Side-chain chemistry at an antibody interface with a DUF2283 domain

A surface that mixes carboxylates with aromatic rings poses an awkward chemical problem. Covering the rings removes nonpolar surface from water, which is usually favorable, but covering a carboxylate strips away water that the binder must replace with polar groups of its own. The site considered here, made largely of β-strands and their neighboring loops, was such a surface. It belonged to a DUF2283 domain-containing protein from a marine sediment metagenome.

Target sequence: MIKHVEYDRKANAIYIYFSDKAVAHTKKLDDMRYIDYDSEDAIVGVELLRVNDAVITDNLPNRAEIERALANKGIRAYA

The binder was an antibody Fv, with variable domains from a heavy chain (HC) and a light chain (LC).

Starting design: VH: QVQLVQSGAELKKPGSSVKVSCKASGYTFTDYAMNWVKQAPGQGLEWIGRIYPDDGSAHYNQDFKDKATLTVDKSTNTAYMELSSLRSEDTAVYYCARGTVGALADWGQGTLVTVSS VL: DIQMTQSPSTLSASVGDRVTITCKASENIYRRLSWYQQKPGKAPKLLIYGATILQTGVPSRFSGSGSGTDFTLTISSLQPDDFATYYCGQKRPQSITFGQGTKVEVK

Predicted starting complex, target first:
Amino acid sequence: MIKHVEYDRKANAIYIYFSDKAVAHTKKLDDMRYIDYDSEDAIVGVELLRVNDAVITDNLPNRAEIERALANKGIRAYA
Amino acid sequence: QVQLVQSGAELKKPGSSVKVSCKASGYTFTDYAMNWVKQAPGQGLEWIGRIYPDDGSAHYNQDFKDKATLTVDKSTNTAYMELSSLRSEDTAVYYCARGTVGALADWGQGTLVTVSS
Amino acid sequence: DIQMTQSPSTLSASVGDRVTITCKASENIYRRLSWYQQKPGKAPKLLIYGATILQTGVPSRFSGSGSGTDFTLTISSLQPDDFATYYCGQKRPQSITFGQGTKVEVK
Repeated sequence: MIKHVEYDRKANAIYIYFSDKAVAHTKKLDDMRYIDYDSEDAIVGVELLRVNDAVITDNLPNRAEIERALANKGIRAYA
Repeated sequence: QVQLVQSGAELKKPGSSVKVSCKASGYTFTDYAMNWVKQAPGQGLEWIGRIYPDDGSAHYNQDFKDKATLTVDKSTNTAYMELSSLRSEDTAVYYCARGTVGALADWGQGTLVTVSS
Repeated sequence: DIQMTQSPSTLSASVGDRVTITCKASENIYRRLSWYQQKPGKAPKLLIYGATILQTGVPSRFSGSGSGTDFTLTISSLQPDDFATYYCGQKRPQSITFGQGTKVEVK
């Protein structure tokens, strides 16, 4: 469940928080998509960049929830 | 224009507490975390914590979890930091700063807190 | 926590010089690096975020490069207004850490 959404329109970036736990490692899906995990491999958050070009949601954890959050901010998403 | 205006300088005795305010304008207050940063005289920058005004949740640097308490008042777009049990090493300039995804983008002018016996 | 190490601690330079300041993170922070300028008695000012992106209003003589653990701030031709202390910083959900600072002063 999403806890916070930080959308930086000027930097063209969004961070979606799932927990308050410390980040232990980060998975880079590509130059525009990063997933932060805690020490138990649970999701902490997702960082999405260049969101004006739309977001590729393939391989994102909690994809349906993330897609709804993006839609609420007017951000387009592709599978 | 984003502006963060902090309360004025404070002179405090050891053992007392202080509450610093940071009034935000020029952006939607609930869309961004407010961060607090300490700078002791002649020293670098040290992050204290952040608060999310949308639900009032806060995250603290472990070194400050027993020192600082962060709150917000959404009705006045104001963030607060309270420092408890003041000691001489708490003497510093304290900044509020609006957090964006990549950085601390906008900073208050700073509040000097001096703790002396 | 992620340690940020700047070098040099102090740099003496003349107007017109090319100035290079480095910042090293203790672990991979990808491009999650920002640079700040601070003059005495004033708040820090964001110069660069995302390692390479200039903040609005920052002169083009400032540039950032690097990713992963090694980052560089460059001032292509130092101006009188650029004598200041510079900090790198990393920003994560749970923590923000800064380098110790680099003071750029008149030679």

All structures and binding effects described here were predicted by computation, and none was measured. Residues are numbered sequentially along each chain, without an antibody numbering scheme. Binder residues carry the label HC or LC, and each step made one substitution in the running best.

Step 1. LC R31E reversed a charge in CDR-L1, where the arginine had only grazed target Tyr34 and Leu49. Predicted affinity was about the same, and the starting design remained the running best. The glutamate formed a hydrogen bond with target Tyr34. Elsewhere, HC Asp31 gained a salt bridge to target Lys73, while HC Tyr52 lost its hydrogen bond to target Tyr17. Tolerance of a full reversal suggested that the positive charge at this peripheral position contributed little.

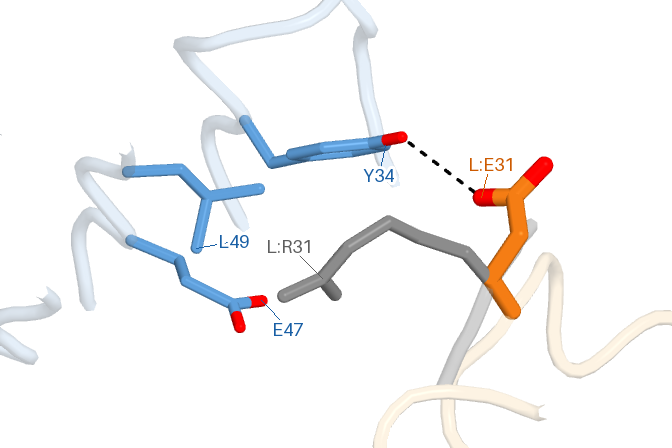
LC R31E near target Tyr34, Glu47 and Leu49, with the old side chain in gray, the new one in orange and target residues in blue. The close-ups each come from a single predicted structure, whose polar contacts are dashed; only those that persist from model to model count as bonds in the text.

Step 2. LC R31N put a short, neutral amide in place of the same arginine, at the fringe of target Tyr34 and Leu49. This variant ranked worse and was set aside. Its complex could not be modelled with confidence, so there were no reliable contacts to examine. Losing the positive charge was an unlikely cause, since glutamate had been tolerated, and the result remained unexplained.

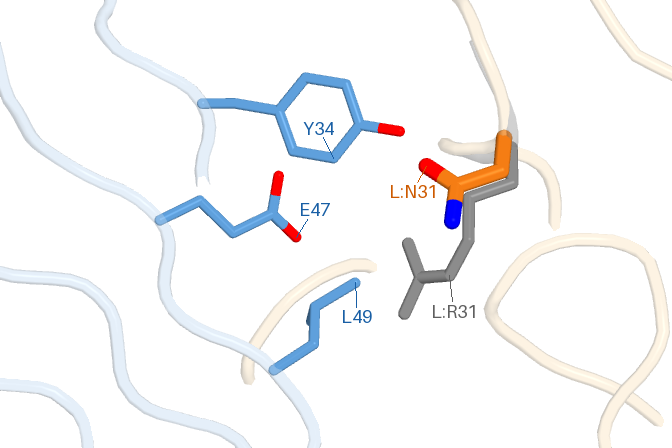
LC R31N with target Tyr34, Glu47 and Leu49.

Step 3. LC Q94W brought a large aromatic ring into CDR-L3. The glutamine had rested against target Ala22 and Val23 and hydrogen-bonded to the Val23 backbone. The variant scored about level with the running best and was not kept. Tryptophan spread across target Tyr17, Ser19, Asp20, Ala22 and Val44, with hydrogen bonds to the backbone of Ser19 and Lys21. The contacts with Val23 were gone, so the ring may simply have traded one adequate arrangement for another.

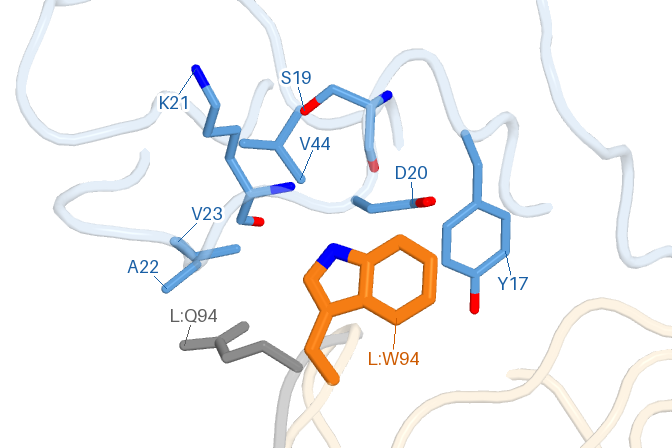
LC Q94W among target Tyr17, Ser19, Asp20, Lys21, Ala22, Val23 and Val44.

Step 4. LC R32K exchanged one basic side chain for another in CDR-L1, where the arginine formed salt bridges with target Asp36 and Glu47. Predicted affinity was far lower, and arginine stayed. No dependable binding geometry emerged for the lysine variant. Because the charge was preserved, the likely difference lay in how it was presented. Arginine's flat guanidinium group reaches farther and donates hydrogen bonds in more directions than lysine's amine, which suits it to spanning neighboring carboxylates.

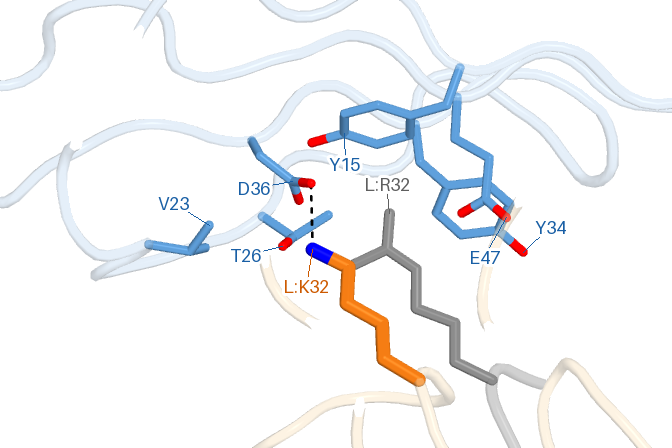
LC R32K with target Asp36 and Glu47 and the nearby Tyr15 and Tyr34.

Step 5. LC Y49T replaced a framework tyrosine, which lay against Ala11 in a target loop, with a small β-branched residue. The variant was expected to be a stronger binder and became the running best. Threonine hardly reached target Ala11. Elsewhere, HC Asp54 gained a hydrogen bond to target His4 and LC Pro93 met target Val44, while LC Tyr30 lost contact with target Lys28. Removing the ring may have let the Fv settle more comfortably, although the local contacts did not themselves explain the gain.

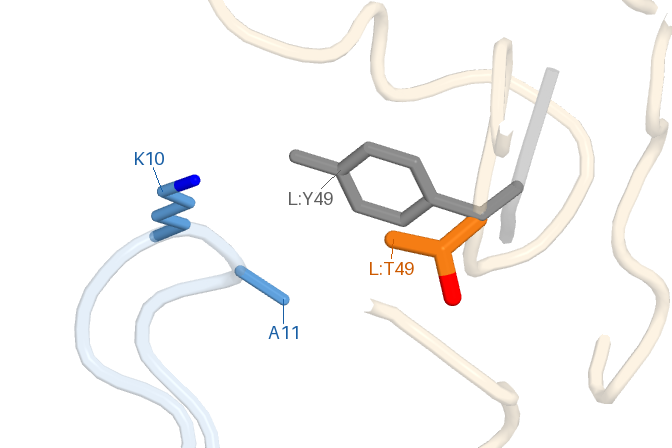
LC Y49T beside target Lys10 and Ala11.

Step 6. LC R32W substituted an uncharged indole for the arginine that paired with target Asp36 and Glu47. It scored far below the running best and was discarded. As with lysine, the model gave no trustworthy placement of the Fv. Tryptophan offers a broad, flat surface but cannot balance the charge of carboxylates. Taken together, the two replacements suggested that this position needed both the charge and the geometry of arginine.

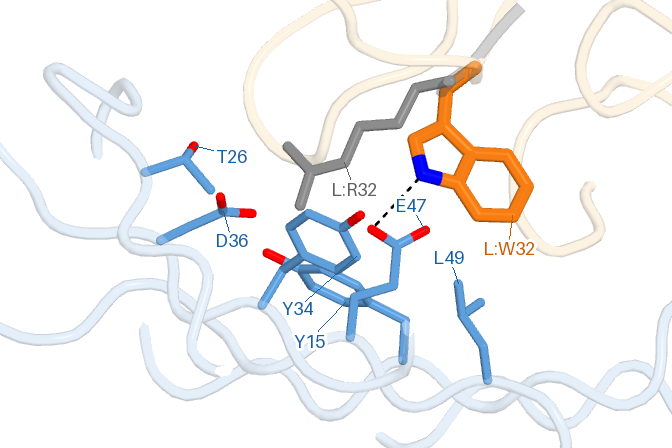
LC R32W with target Asp36 and Glu47, along with Tyr15, Tyr34 and Leu49.

Step 7. HC Y52W enlarged an aromatic residue in CDR-H2. In the running best, this tyrosine lay against target His4 alone. The variant ranked better and was carried forward, together with LC Thr49. The indole covered target His4, Glu6 and Tyr17. Nearby, HC Arg50 gained a salt bridge to target Asp20, and LC Gln94 shifted from target Ala22 to Asp20, which HC His59 no longer rested against. The wider ring probably fitted this patch of strands more fully, and the new ion pair may also have helped.

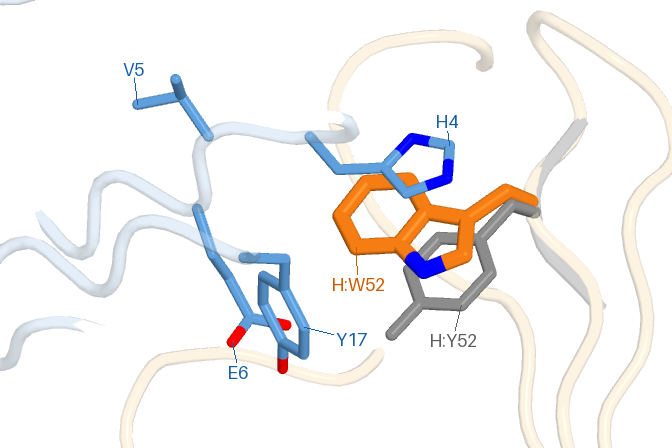
HC Y52W against target His4, Val5, Glu6 and Tyr17.

Step 8. HC Y32W made the same exchange in CDR-H1, where the tyrosine leaned on target Tyr7 and hydrogen-bonded to its backbone. Predicted affinity was essentially unchanged, so the tyrosine was retained. Tryptophan extended over target Glu6, Tyr7 and Asp8 but did not make the backbone hydrogen bond, and HC Thr100 lost its hold on target Asp8. The added coverage apparently did no more than offset what was given up.

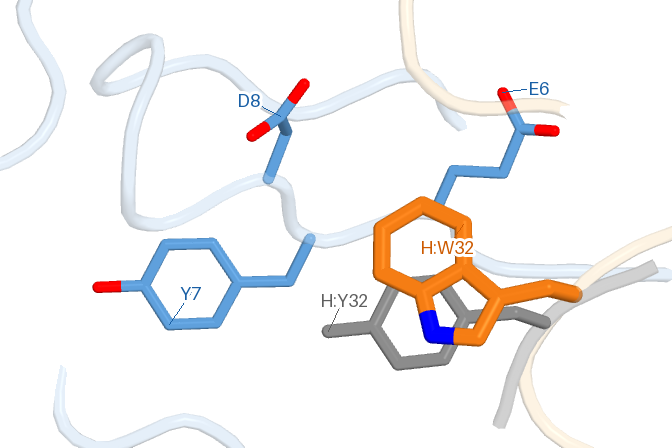
HC Y32W alongside target Glu6, Tyr7 and Asp8.

Step 9. HC W52H placed a smaller, more polar ring at the position covering target His4, Glu6 and Tyr17. This design was expected to be a weaker binder, and tryptophan stayed. Histidine still touched target His4 and made a hydrogen bond to Glu6, but it no longer reached Tyr17. The salt bridge from LC Lys91 to target Glu6 disappeared, and HC Asp55 came close to the like-charged target Asp20. The new polar contacts seemingly could not make up for the reduced coverage and poorer charge pairing.

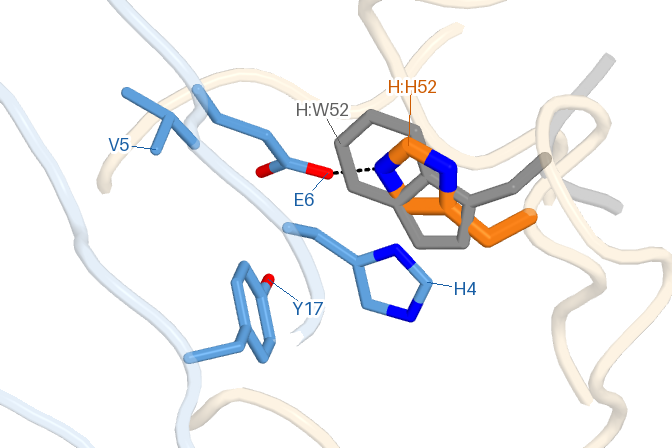
HC W52H with target His4, Val5, Glu6 and Tyr17.

Step 10. HC W52R put a long, flexible cation in place of the same indole over target His4, Glu6 and Tyr17. It ranked worse than the running best and was dropped. Arginine kept contact with target His4 and formed a salt bridge with Asp20, but it left Glu6 and Tyr17, and LC Lys91 again lost its pairing with target Glu6. Tyrosine, histidine and arginine had now each fallen short of tryptophan in the predictions. The simplest inference was that broad aromatic coverage mattered more here than an added polar interaction.

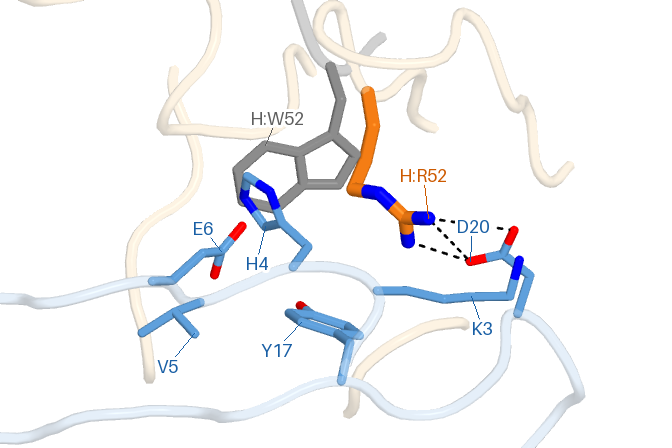
HC W52R with target His4, Glu6, Tyr17 and Asp20.

Step 11. HC Y32P introduced a backbone-constraining proline where tyrosine had engaged the side chain and backbone of target Tyr7. The variant scored on a par with the running best, which was left as it was. Proline sat against target Glu6. The HC Ala33 backbone gained a hydrogen bond to that residue and HC Arg98 paired with target Asp8, while HC Val101 drew away from both acids. With tryptophan and proline each tolerated, the tyrosine's contacts appeared to be replaceable.

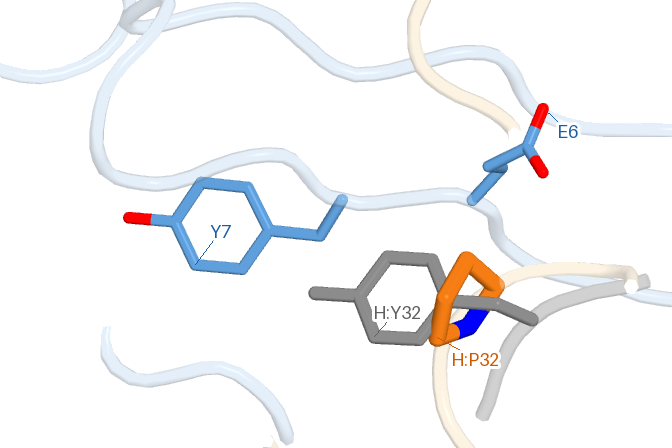
HC Y32P next to target Glu6 and Tyr7.

Step 12. HC D55N removed a negative charge from a CDR-H2 residue that only brushed target His4. Predicted affinity hardly moved, and the substitution was not adopted. Asparagine stayed just as marginal to the interface, although HC Ser57 gained a hydrogen bond to target Asp20. The aspartate had probably been too peripheral for its charge to matter much, even against an acidic site.

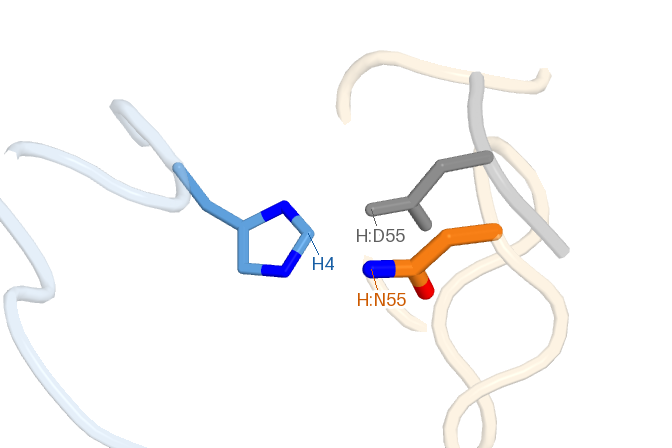
HC D55N near target His4.

Step 13. HC V101I added a methylene group to a CDR-H3 residue nestled among target Glu6, Asp8, Ala13, Ile14 and Tyr15. Predicted affinity was lower, so valine remained. Isoleucine kept all of those neighbors and also reached target Glu47, so no lost contact accounted for the decline. The larger side chain may have crowded a snug space, or pressed nonpolar surface against the carboxylate that paired with LC Arg32.

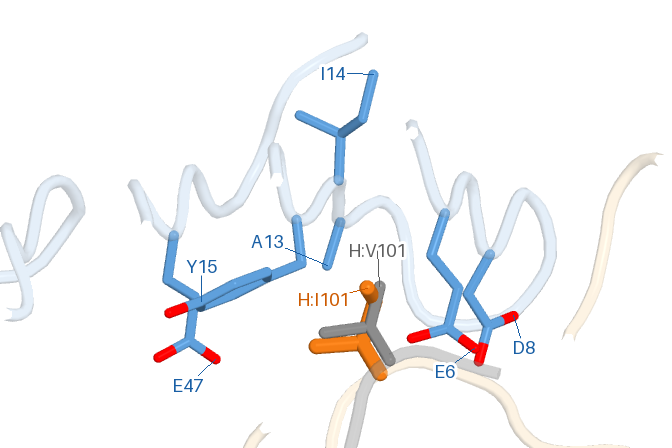
HC V101I surrounded by target Glu6, Asp8, Ala13, Ile14, Tyr15 and Glu47.

Step 14. HC T100G removed the side chain of a CDR-H3 threonine that touched target Asp8 and hydrogen-bonded to it. The variant ranked about the same and did not displace the running best. Glycine made only faint contact with target Glu6 and Asp8, but the backbone of HC Val101 now bonded to Asp8, and that of HC Ala33 to Glu6. Main-chain donors plausibly stood in for the missing hydroxyl.

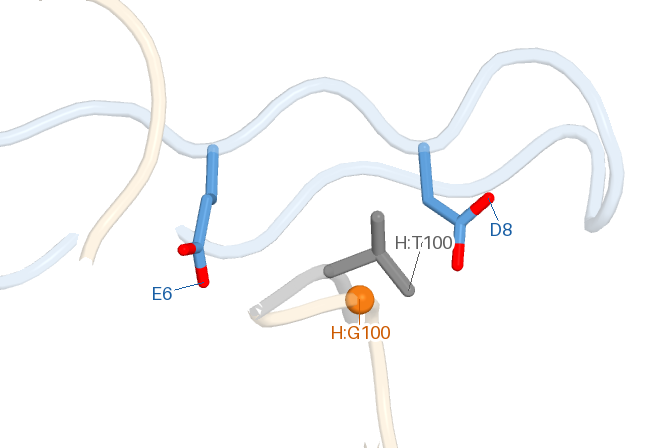
HC T100G beside target Glu6 and Asp8.

Step 15. HC D54S put a small, neutral residue in CDR-H2, where the aspartate had hydrogen-bonded to target His4. The design was expected to bind about as well as before, and aspartate was kept. Serine lost the hydrogen bond and scarcely met the histidine. That bond was probably worth little, as is common for polar contacts that must compete with water.

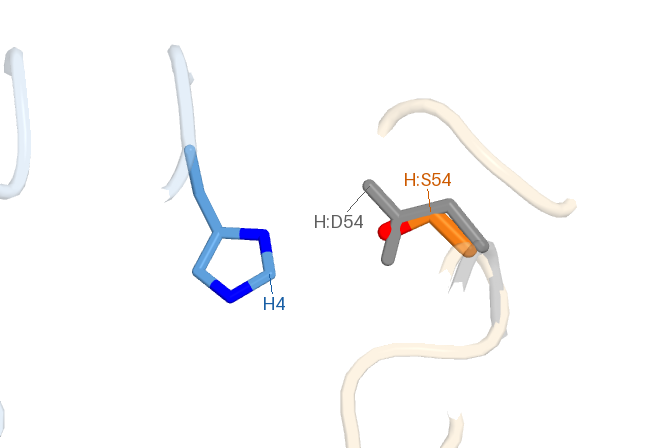
HC D54S near target His4.

The best design overall was the one reached at step 7, carrying LC Y49T and HC Y52W. It ranked far better than the starting design, and its interface was predicted with confidence.

Final design: VH: QVQLVQSGAELKKPGSSVKVSCKASGYTFTDYAMNWVKQAPGQGLEWIGRIWPDDGSAHYNQDFKDKATLTVDKSTNTAYMELSSLRSEDTAVYYCARGTVGALADWGQGTLVTVSS VL: DIQMTQSPSTLSASVGDRVTITCKASENIYRRLSWYQQKPGKAPKLLITGATILQTGVPSRFSGSGSGTDFTLTISSLQPDDFATYYCGQKRPQSITFGQGTKVEVK

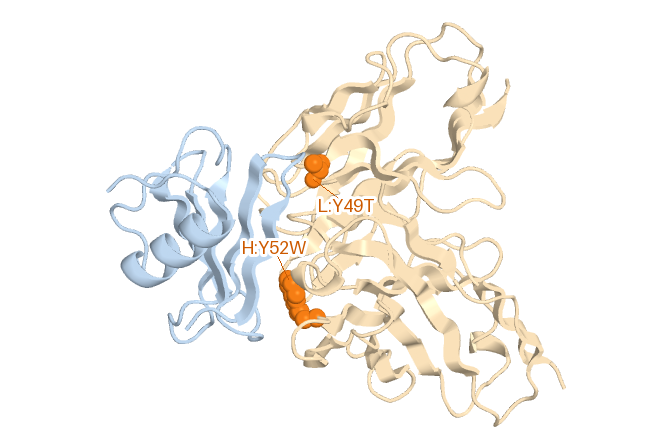
The whole final complex, with the target in pale blue, the binder in pale orange and the side chains that differ from the start as orange spheres.

For this target, the predictions favored an arginine at LC position 32 to span target Asp36 and Glu47, a broad tryptophan ring at HC position 52 over target His4, Glu6 and Tyr17, and a compact valine at HC position 101 beside target Ala13, Ile14 and Tyr15. They also preferred threonine to tyrosine at LC position 49. Supporting contacts in the final model, not tested by substitution, included HC Arg50 with target Asp20, LC Lys91 with target Glu6 and Tyr17, and LC Pro93 against target Tyr15, Tyr17, Val23 and Val44.

HC positions 32, 54, 55 and 100 and LC position 94 accepted the replacements tried, without predicted benefit. The substitutions to avoid were lysine or tryptophan for LC Arg32 above all, then histidine or arginine for HC Trp52, isoleucine for HC Val101, and asparagine for LC Arg31. Throughout, the predictions favored a side chain whose size, shape and charge matched its own patch of the target over one that merely touched more of it.